The binder covered a surface of the target, a KilA-N DNA-binding domain-containing protein from Gammaproteobacteria, where helices, strands and loops met in an aromatic patch with charged edges. The binder was a 115-residue nanobody, and numbering here runs sequentially along each chain. All structures and binding outcomes were computed, not measured.

Target sequence: MPAVEPILFAGVETLSLRQLDELNKLPKGTSFRWFKACVDQLHEGRDYHYLPADEQAEFIEQLKRAGQVYATSRHLVLLTRSGYQQMRSRSQG

Starting nanobody: QLQLVESGGGLVQAGGSMRLSCAASRNINHYIVGWHRQAPGKQRELVAKIFVTRTSYADSVKGRFTISRDNTKNTVYLQMNSLKVEDTAVYYCAAEDLLGEPDYWGQGTQVTVSS

Modelled complex:
Amino acid sequence: MPAVEPILFAGVETLSLRQLDELNKLPKGTSFRWFKACVDQLHEGRDYHYLPADEQAEFIEQLKRAGQVYATSRHLVLLTRSGYQQMRSRSQG
Amino acid sequence: QLQLVESGGGLVQAGGSMRLSCAASRNINHYIVGWHRQAPGKQRELVAKIFVTRTSYADSVKGRFTISRDNTKNTVYLQMNSLKVEDTAVYYCAAEDLLGEPDYWGQGTQVTVSS
Repeated sequence: MPAVEPILFAGVETLSLRQLDELNKLPKGTSFRWFKACVDQLHEGRDYHYLPADEQAEFIEQLKRAGQVYATSRHLVLLTRSGYQQMRSRSQG
Repeated sequence: QLQLVESGGGLVQAGGSMRLSCAASRNINHYIVGWHRQAPGKQRELVAKIFVTRTSYADSVKGRFTISRDNTKNTVYLQMNSLKVEDTAVYYCAAEDLLGEPDYWGQGTQVTVSS
């Protein structure tokens, strides 16, 4: 089984919502549900990077071709280590 | 289903100001919410969008329009200052998801700028 390769963005290692679902053996969309539940408490730059389609179209397509993000993704958020830790702690209830 | 209702449009003199509101039927904090406009005989164009706190604007409105949101009211605003006749259009609110959920659109509100 191939290891999940982090996505380098803005000089840091990040993981996509797909990669987080796969690493944690969760159904598709689980990490997105967690992100939605706490997005108001996360800080762009510290916890995630937002990649809108109109600014990042080529990069998003590259990631789709590599299977690193869901094919249905239109815009991306890429989680930093801090962002993932916050999402996990809040999902525990 | 997410429902979006625009309000605040009407007639205004050039140089004036107007604020549009887009009220959502439920929490929209995780959507990319945008204002689009369509003038007669022209294609619909994106004017401004907001995701969480991140905003962006079309060049034609930078410095004049400000998008903002009030999470307690599930409402996104477009403050339009220094209005020009060229800003005359129907303005639509739209919300789109990160993962390809279909877009939700309001019915539009007319803005007419008279000289």

At the outset, binder I32, F51 and L98 lay over the patch formed by target F32, F35, Y50, H75 and V77. Binder K49, R54 and R69 paired with acidic side chains around it, while CDR3 ran alongside the target loop from T72 to H75. This design was the first baseline, the running best against which each round was compared.

In round 1, F51Y with L99S seemed to enhance predicted affinity. In CDR2, F51 had touched target F35, Y50 and V77, whereas the tyrosine rested on Y50 alone. In CDR3, the serine gave up the leucine's packing against target F32 and S73, and the backbone hydrogen bonds from binder positions 99 and 100 to target T72 disappeared. Binder L98, however, now reached target Y50. These changes were mostly losses and did not readily explain the gain. Both substitutions entered the baseline.

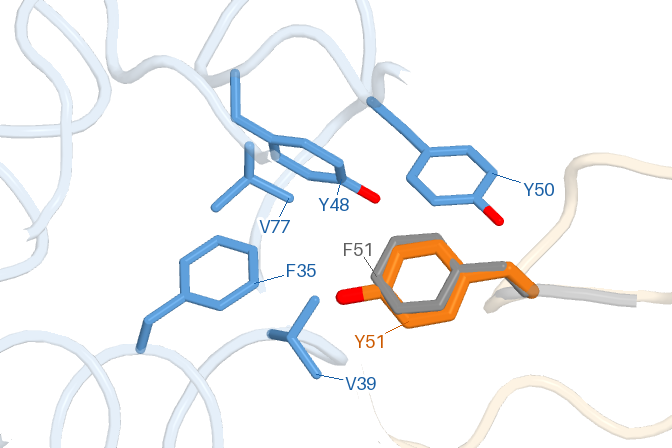
F51Y, with the old side chain in gray, the new one in orange and target F35, V39, Y48, Y50 and V77 in blue. Dashes in these pictures mark polar contacts in a single prediction; only those that persist from model to model count as bonds in the text.

Round 2 checked N29K and T53R in silico, and they looked like an upgrade. In CDR1, N29 had hydrogen-bonded to target D40; the lysine formed a salt bridge there and reached the backbone of target A37. In CDR2, T53 had lacked a lasting partner, while the arginine hydrogen-bonded to the backbone of target D40 and L42. Long, positive donors plausibly suited this acidic edge, though their separate shares were unknown. Both were carried forward.

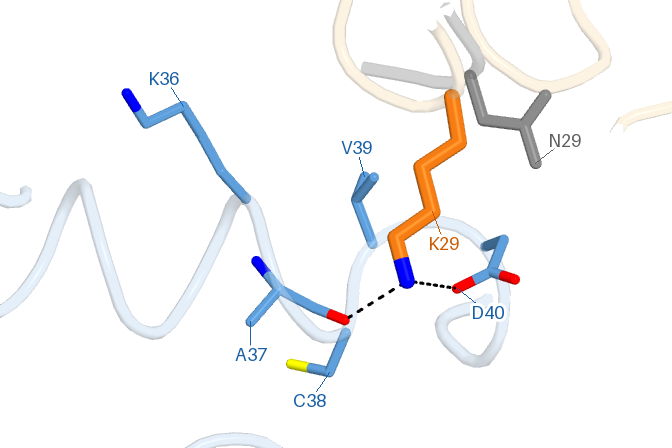
N29K beside target K36, A37, V39 and D40.

The K29L and R53F variant of round 3 was predicted to bind the target far worse. The leucine lay against target V39 and D40 with no salt bridge or hydrogen bond, and the phenylalanine only grazed D40. Neither side chain could donate a hydrogen bond, and hydrophobic bulk was apparently a poor replacement. The baseline stood.

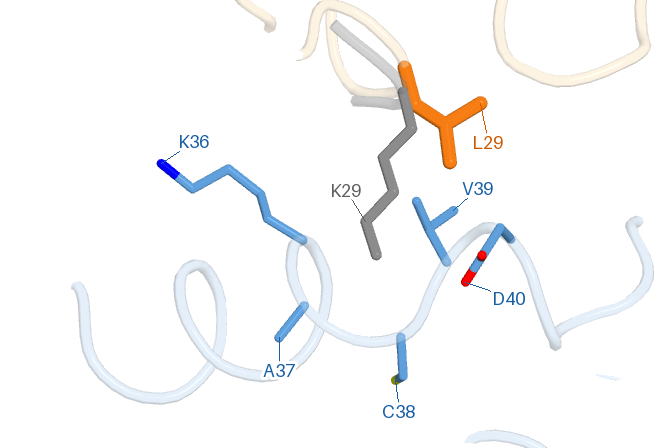
K29L beside target A37, V39 and D40.

In round 4 the binder was altered by R54Y and S99Q, and its modelled grip loosened. R54 in CDR2 had formed salt bridges with target E44 and E55 and bonded to the backbone of target Y50. The tyrosine retained the packing on Y50 but offered the acids only a hydrogen bond to E55. The glutamine gained contact with target F32. Lost charge pairing was one possible cost, and neither substitution was kept.

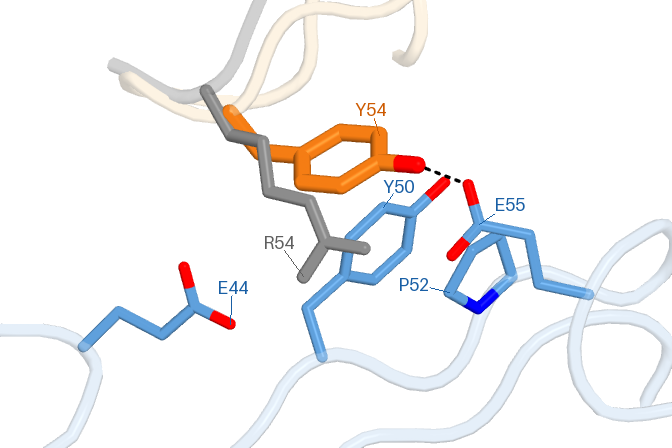
R54Y among target E44, Y50, P52 and E55.

Introducing Y51W and D97K in round 5 sharply decreased predicted affinity. Binder Y51, which in this baseline touched target Y50 and V77, gave way to a ring that also reached F35, V39 and Y48. In CDR3, the lysine brushed target R74 and H75, where the aspartate had brushed H75. The added contacts did not account for the loss; the tryptophan may have crowded the patch, or the lysine may have been repelled by target R74. Both were dropped.

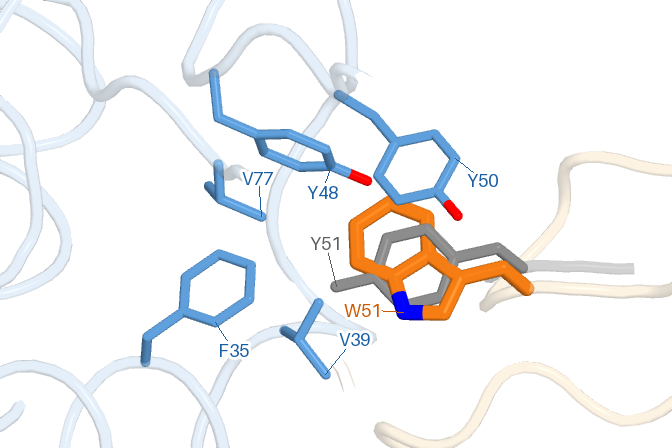
Y51W with target F35, V39, Y48, Y50 and V77.

In round 6, Y51V with L98I seemed to diminish predicted affinity greatly. The valine touched target Y50 but no longer V77. The isoleucine traded target H75 and V77 for F35 and lost the leucine's backbone hydrogen bonds to R74 and H75. Salt bridges from binder K49 to target D54 and from binder R54 to target E55 also broke. Branching close to the backbone may have changed how both loops sat. The pair was set aside.

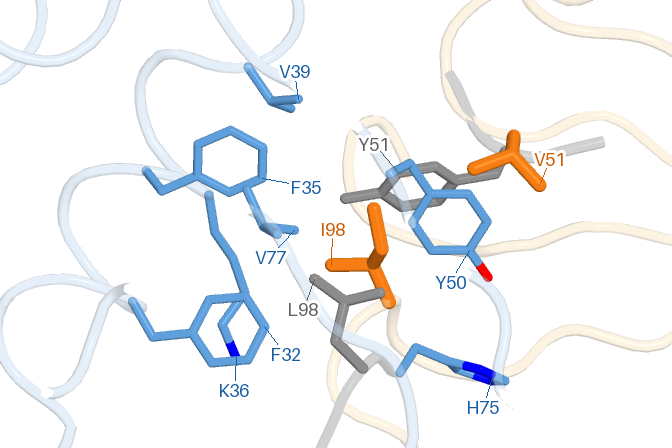
L98I and Y51V with target F32, F35, Y50, H75 and V77.

Checked in silico in round 7, K29N with V52P looked like a major downgrade. Binder K29 had engaged target A37 and D40, and V52 in CDR2 had rested against target V39. The variant could not be placed reliably, so no new contacts could be read. Proline might have distorted CDR2 while the return to asparagine removed a useful charge. Neither was retained.

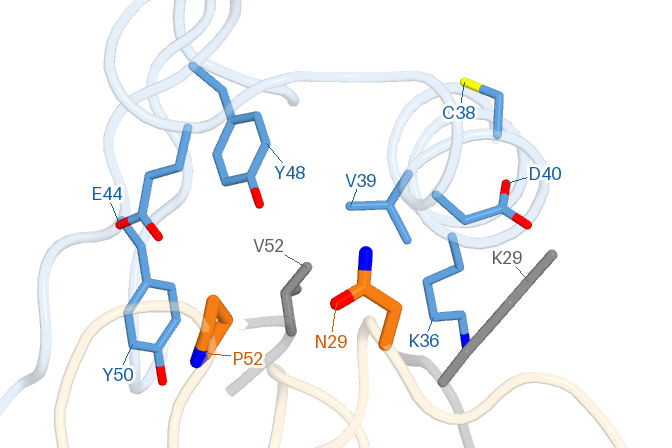
K29N and V52P with target K36, V39, D40 and Y48.

The R54L and S99N variant of round 8 was predicted to bind about as well as the baseline. The leucine lay against target E44 and Y50 without the arginine's salt bridges, and the asparagine, like the serine, only skimmed the target. This qualified round 4: charge at binder position 54 appeared dispensable, so the earlier loss may have come from the tyrosine's shape or from the glutamine. The baseline was unchanged.

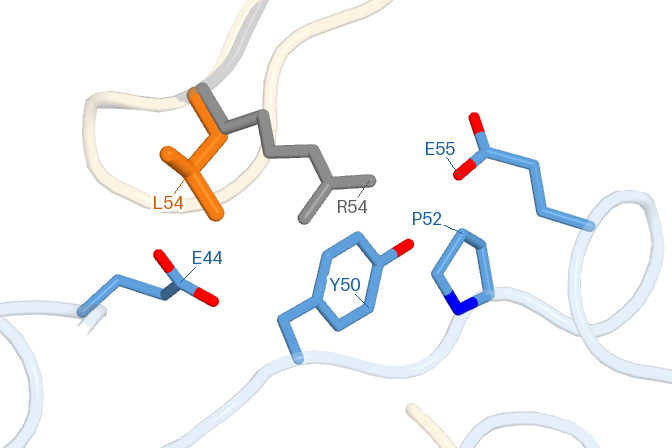
R54L among target E44, Y50, P52 and E55.

Round 9 altered the binder by I32N and L98Q, and its modelled grip loosened considerably. I32 in CDR1 had covered target Y50 and H75, while the asparagine made only a hydrogen bond to Y50. The glutamine lost the leucine's contact with target Y50 and its backbone bond to H75. Both put amides against aromatic surface, where the cost of shedding water was probably poorly repaid. Both were discarded.

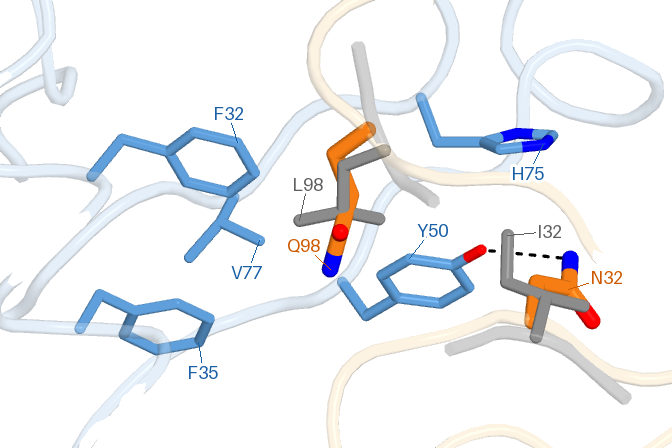
L98Q and I32N with target F32, Y50, H75 and V77.

Introducing V52M alone in round 10 greatly decreased computed affinity. The methionine touched target V39, as the valine had, but binder K29 and R53 lost their hydrogen bonds to the backbone of target A37 and D40, respectively. The longer side chain likely held this part of the binder away from the target helix. Valine stayed.

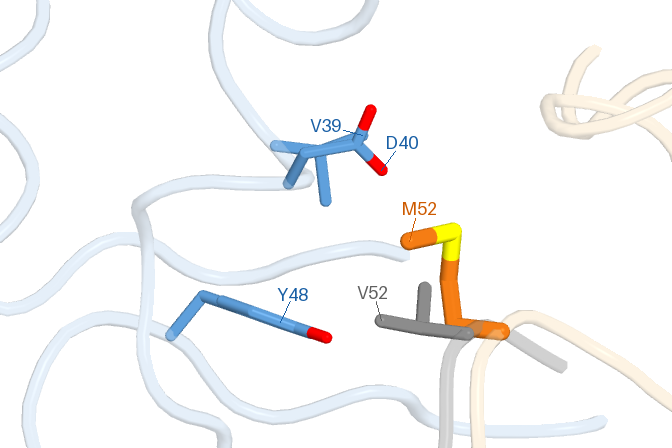
V52M near target V39, D40 and Y48.

In round 11, K29Y with E96Q seemed to diminish predicted affinity. The tyrosine leaned on target V39 and D40 without the lysine's polar bonds, much like the leucine of round 3. In CDR3, the glutamine kept the glutamate's hydrogen bond to target H75 but lost its salt bridge to R74, and binder L98 slipped off target Y50. New backbone bonds from binder D97 and S99 to target R74 apparently did not compensate. The baseline held.

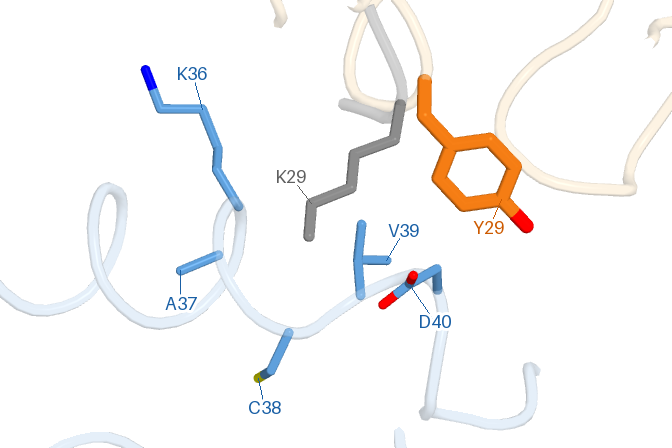
K29Y beside target A37, V39 and D40.

Round 12 checked G100F in silico, and it looked like a wash. The CDR3 glycine had hardly met target R74; the phenylalanine spread over T72, S73 and R74 and made a backbone bond to T72. Binder D97 and D103 gained salt bridges to target K36 and R74, respectively, while binder L98 lost target Y50. Gains at the rim may have been worth little, or been offset at the centre. The substitution was not adopted.

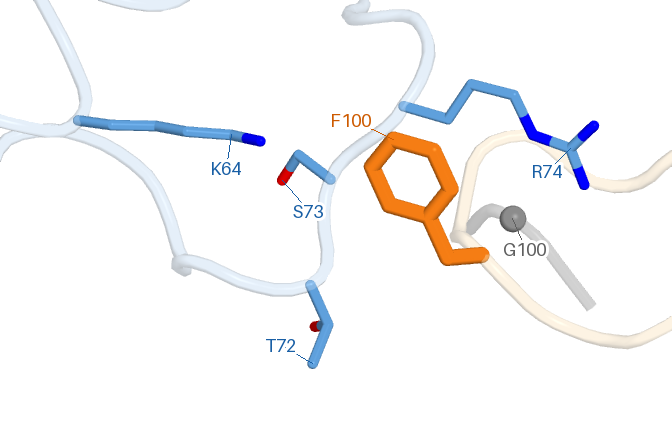
G100F with target K64, T72, S73 and R74.

The V52M and D103W variant of round 13 was predicted to bind far worse. D103 in CDR3 had by now no stable target partner, and the tryptophan settled against target R74. The methionine still met target V39, but the same hydrogen bonds vanished as in round 10, along with the backbone bond from binder L98 to target R74. Given that round, V52M alone could have explained the loss. Neither was kept.

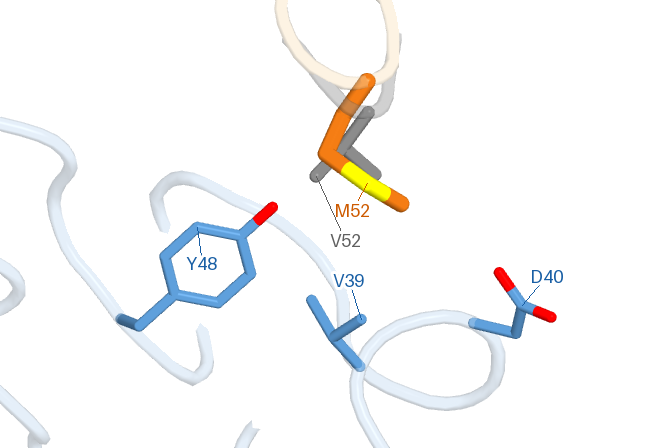
V52M with target V39, D40 and Y48.

In round 14 the binder was altered by V52L and L98F, and its modelled grip became much looser. Like methionine, leucine at position 52 kept the contact with target V39 while binder K29 and R53 lost their bonds to the backbone of target A37 and D40, again suggesting little spare room. The phenylalanine added target L76 to the contacts of position 98 but lost the backbone bond to H75. Either enlargement could have contributed, and both were dropped.

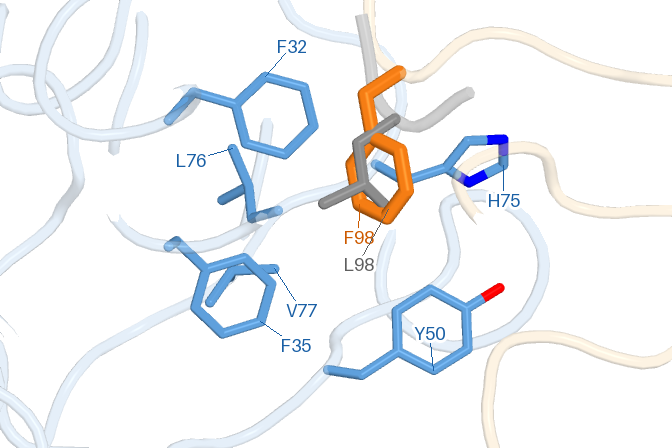
L98F with target F32, Y50, H75, L76 and V77.

Introducing D103V in round 15 increased predicted affinity. Neither the aspartate nor the valine held a persistent contact with the target, so the contacts did not explain the result. An indirect effect on the shape or charge of CDR3 was possible. V103 joined the baseline.

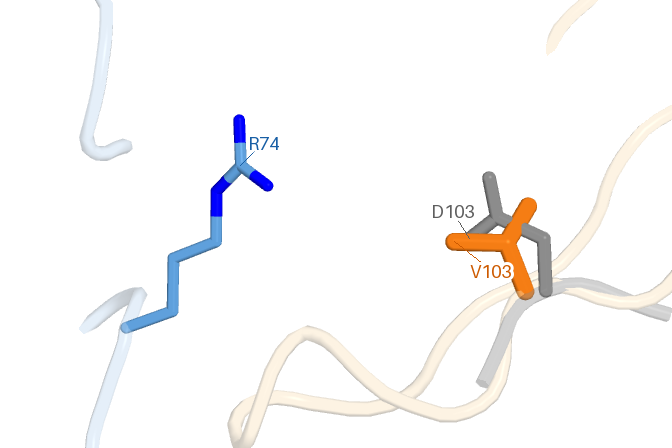
D103V shown with target R74.

In round 16, L98Q on its own seemed to diminish predicted affinity severely. The glutamine preserved the backbone bonds to target R74 and H75 and the packing against F32 and H75, but lost Y50 and V77. With the backbone pairing intact, the loss pointed to the leucine's hydrophobic side chain as important in itself. Leucine was retained.

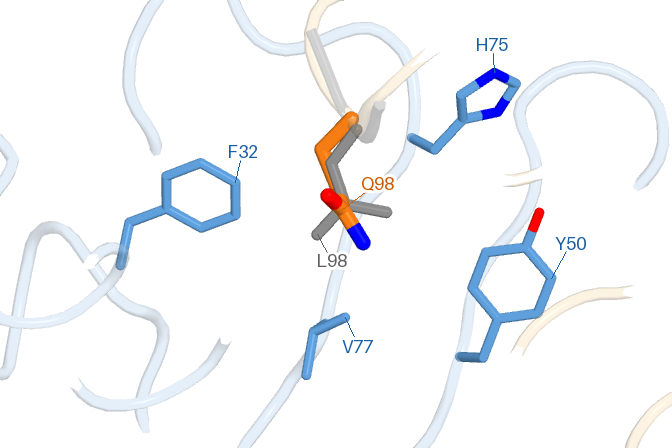
L98Q with target F32, Y50, H75 and V77.

The best design overall was that of round 15, carrying N29K, F51Y, T53R, L99S and D103V. It was predicted to bind far better than the starting nanobody, and its interface was modelled with confidence.

Final nanobody: QLQLVESGGGLVQAGGSMRLSCAASRNIKHYIVGWHRQAPGKQRELVAKIYVRRTSYADSVKGRFTISRDNTKNTVYLQMNSLKVEDTAVYYCAAEDLSGEPVYWGQGTQVTVSS

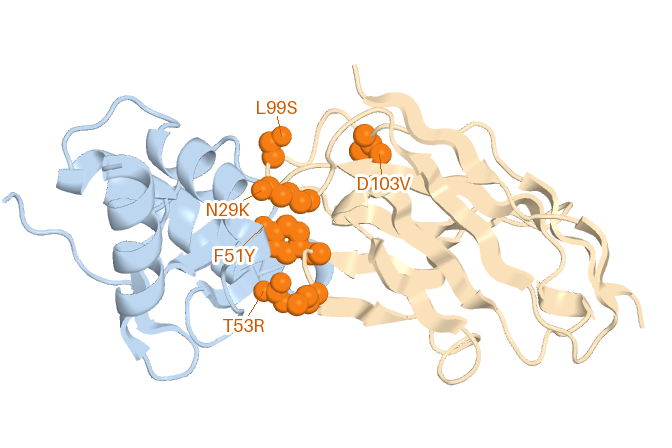
The final complex, with the target in pale blue, the binder in pale orange and the side chains that differ from the start as orange spheres.

For this target, the predictions favored a closely fitted hydrophobic centre: binder L98 against target F32, Y50, H75 and V77, its backbone paired with R74 and H75, and flanked by binder I32 and Y51. At the edge around target D40, they favored long, positive hydrogen-bond donors at binder positions 29 and 53, with a compact valine at 52 that appeared to let them reach. Binder K49 and R54 paired with other target acids, although a variant with leucine at 54 did about as well, and binder E96 bonded to target H75. Valine was preferred to aspartate at binder position 103, while added bulk at 100 brought no net benefit. The clearest things to avoid were a longer side chain at 52 and a polar one at 98. On the weaker evidence of paired substitutions, the predictions also disfavored uncharged residues at 29 and 53, asparagine at 32, tryptophan or valine at 51, and isoleucine or phenylalanine at 98.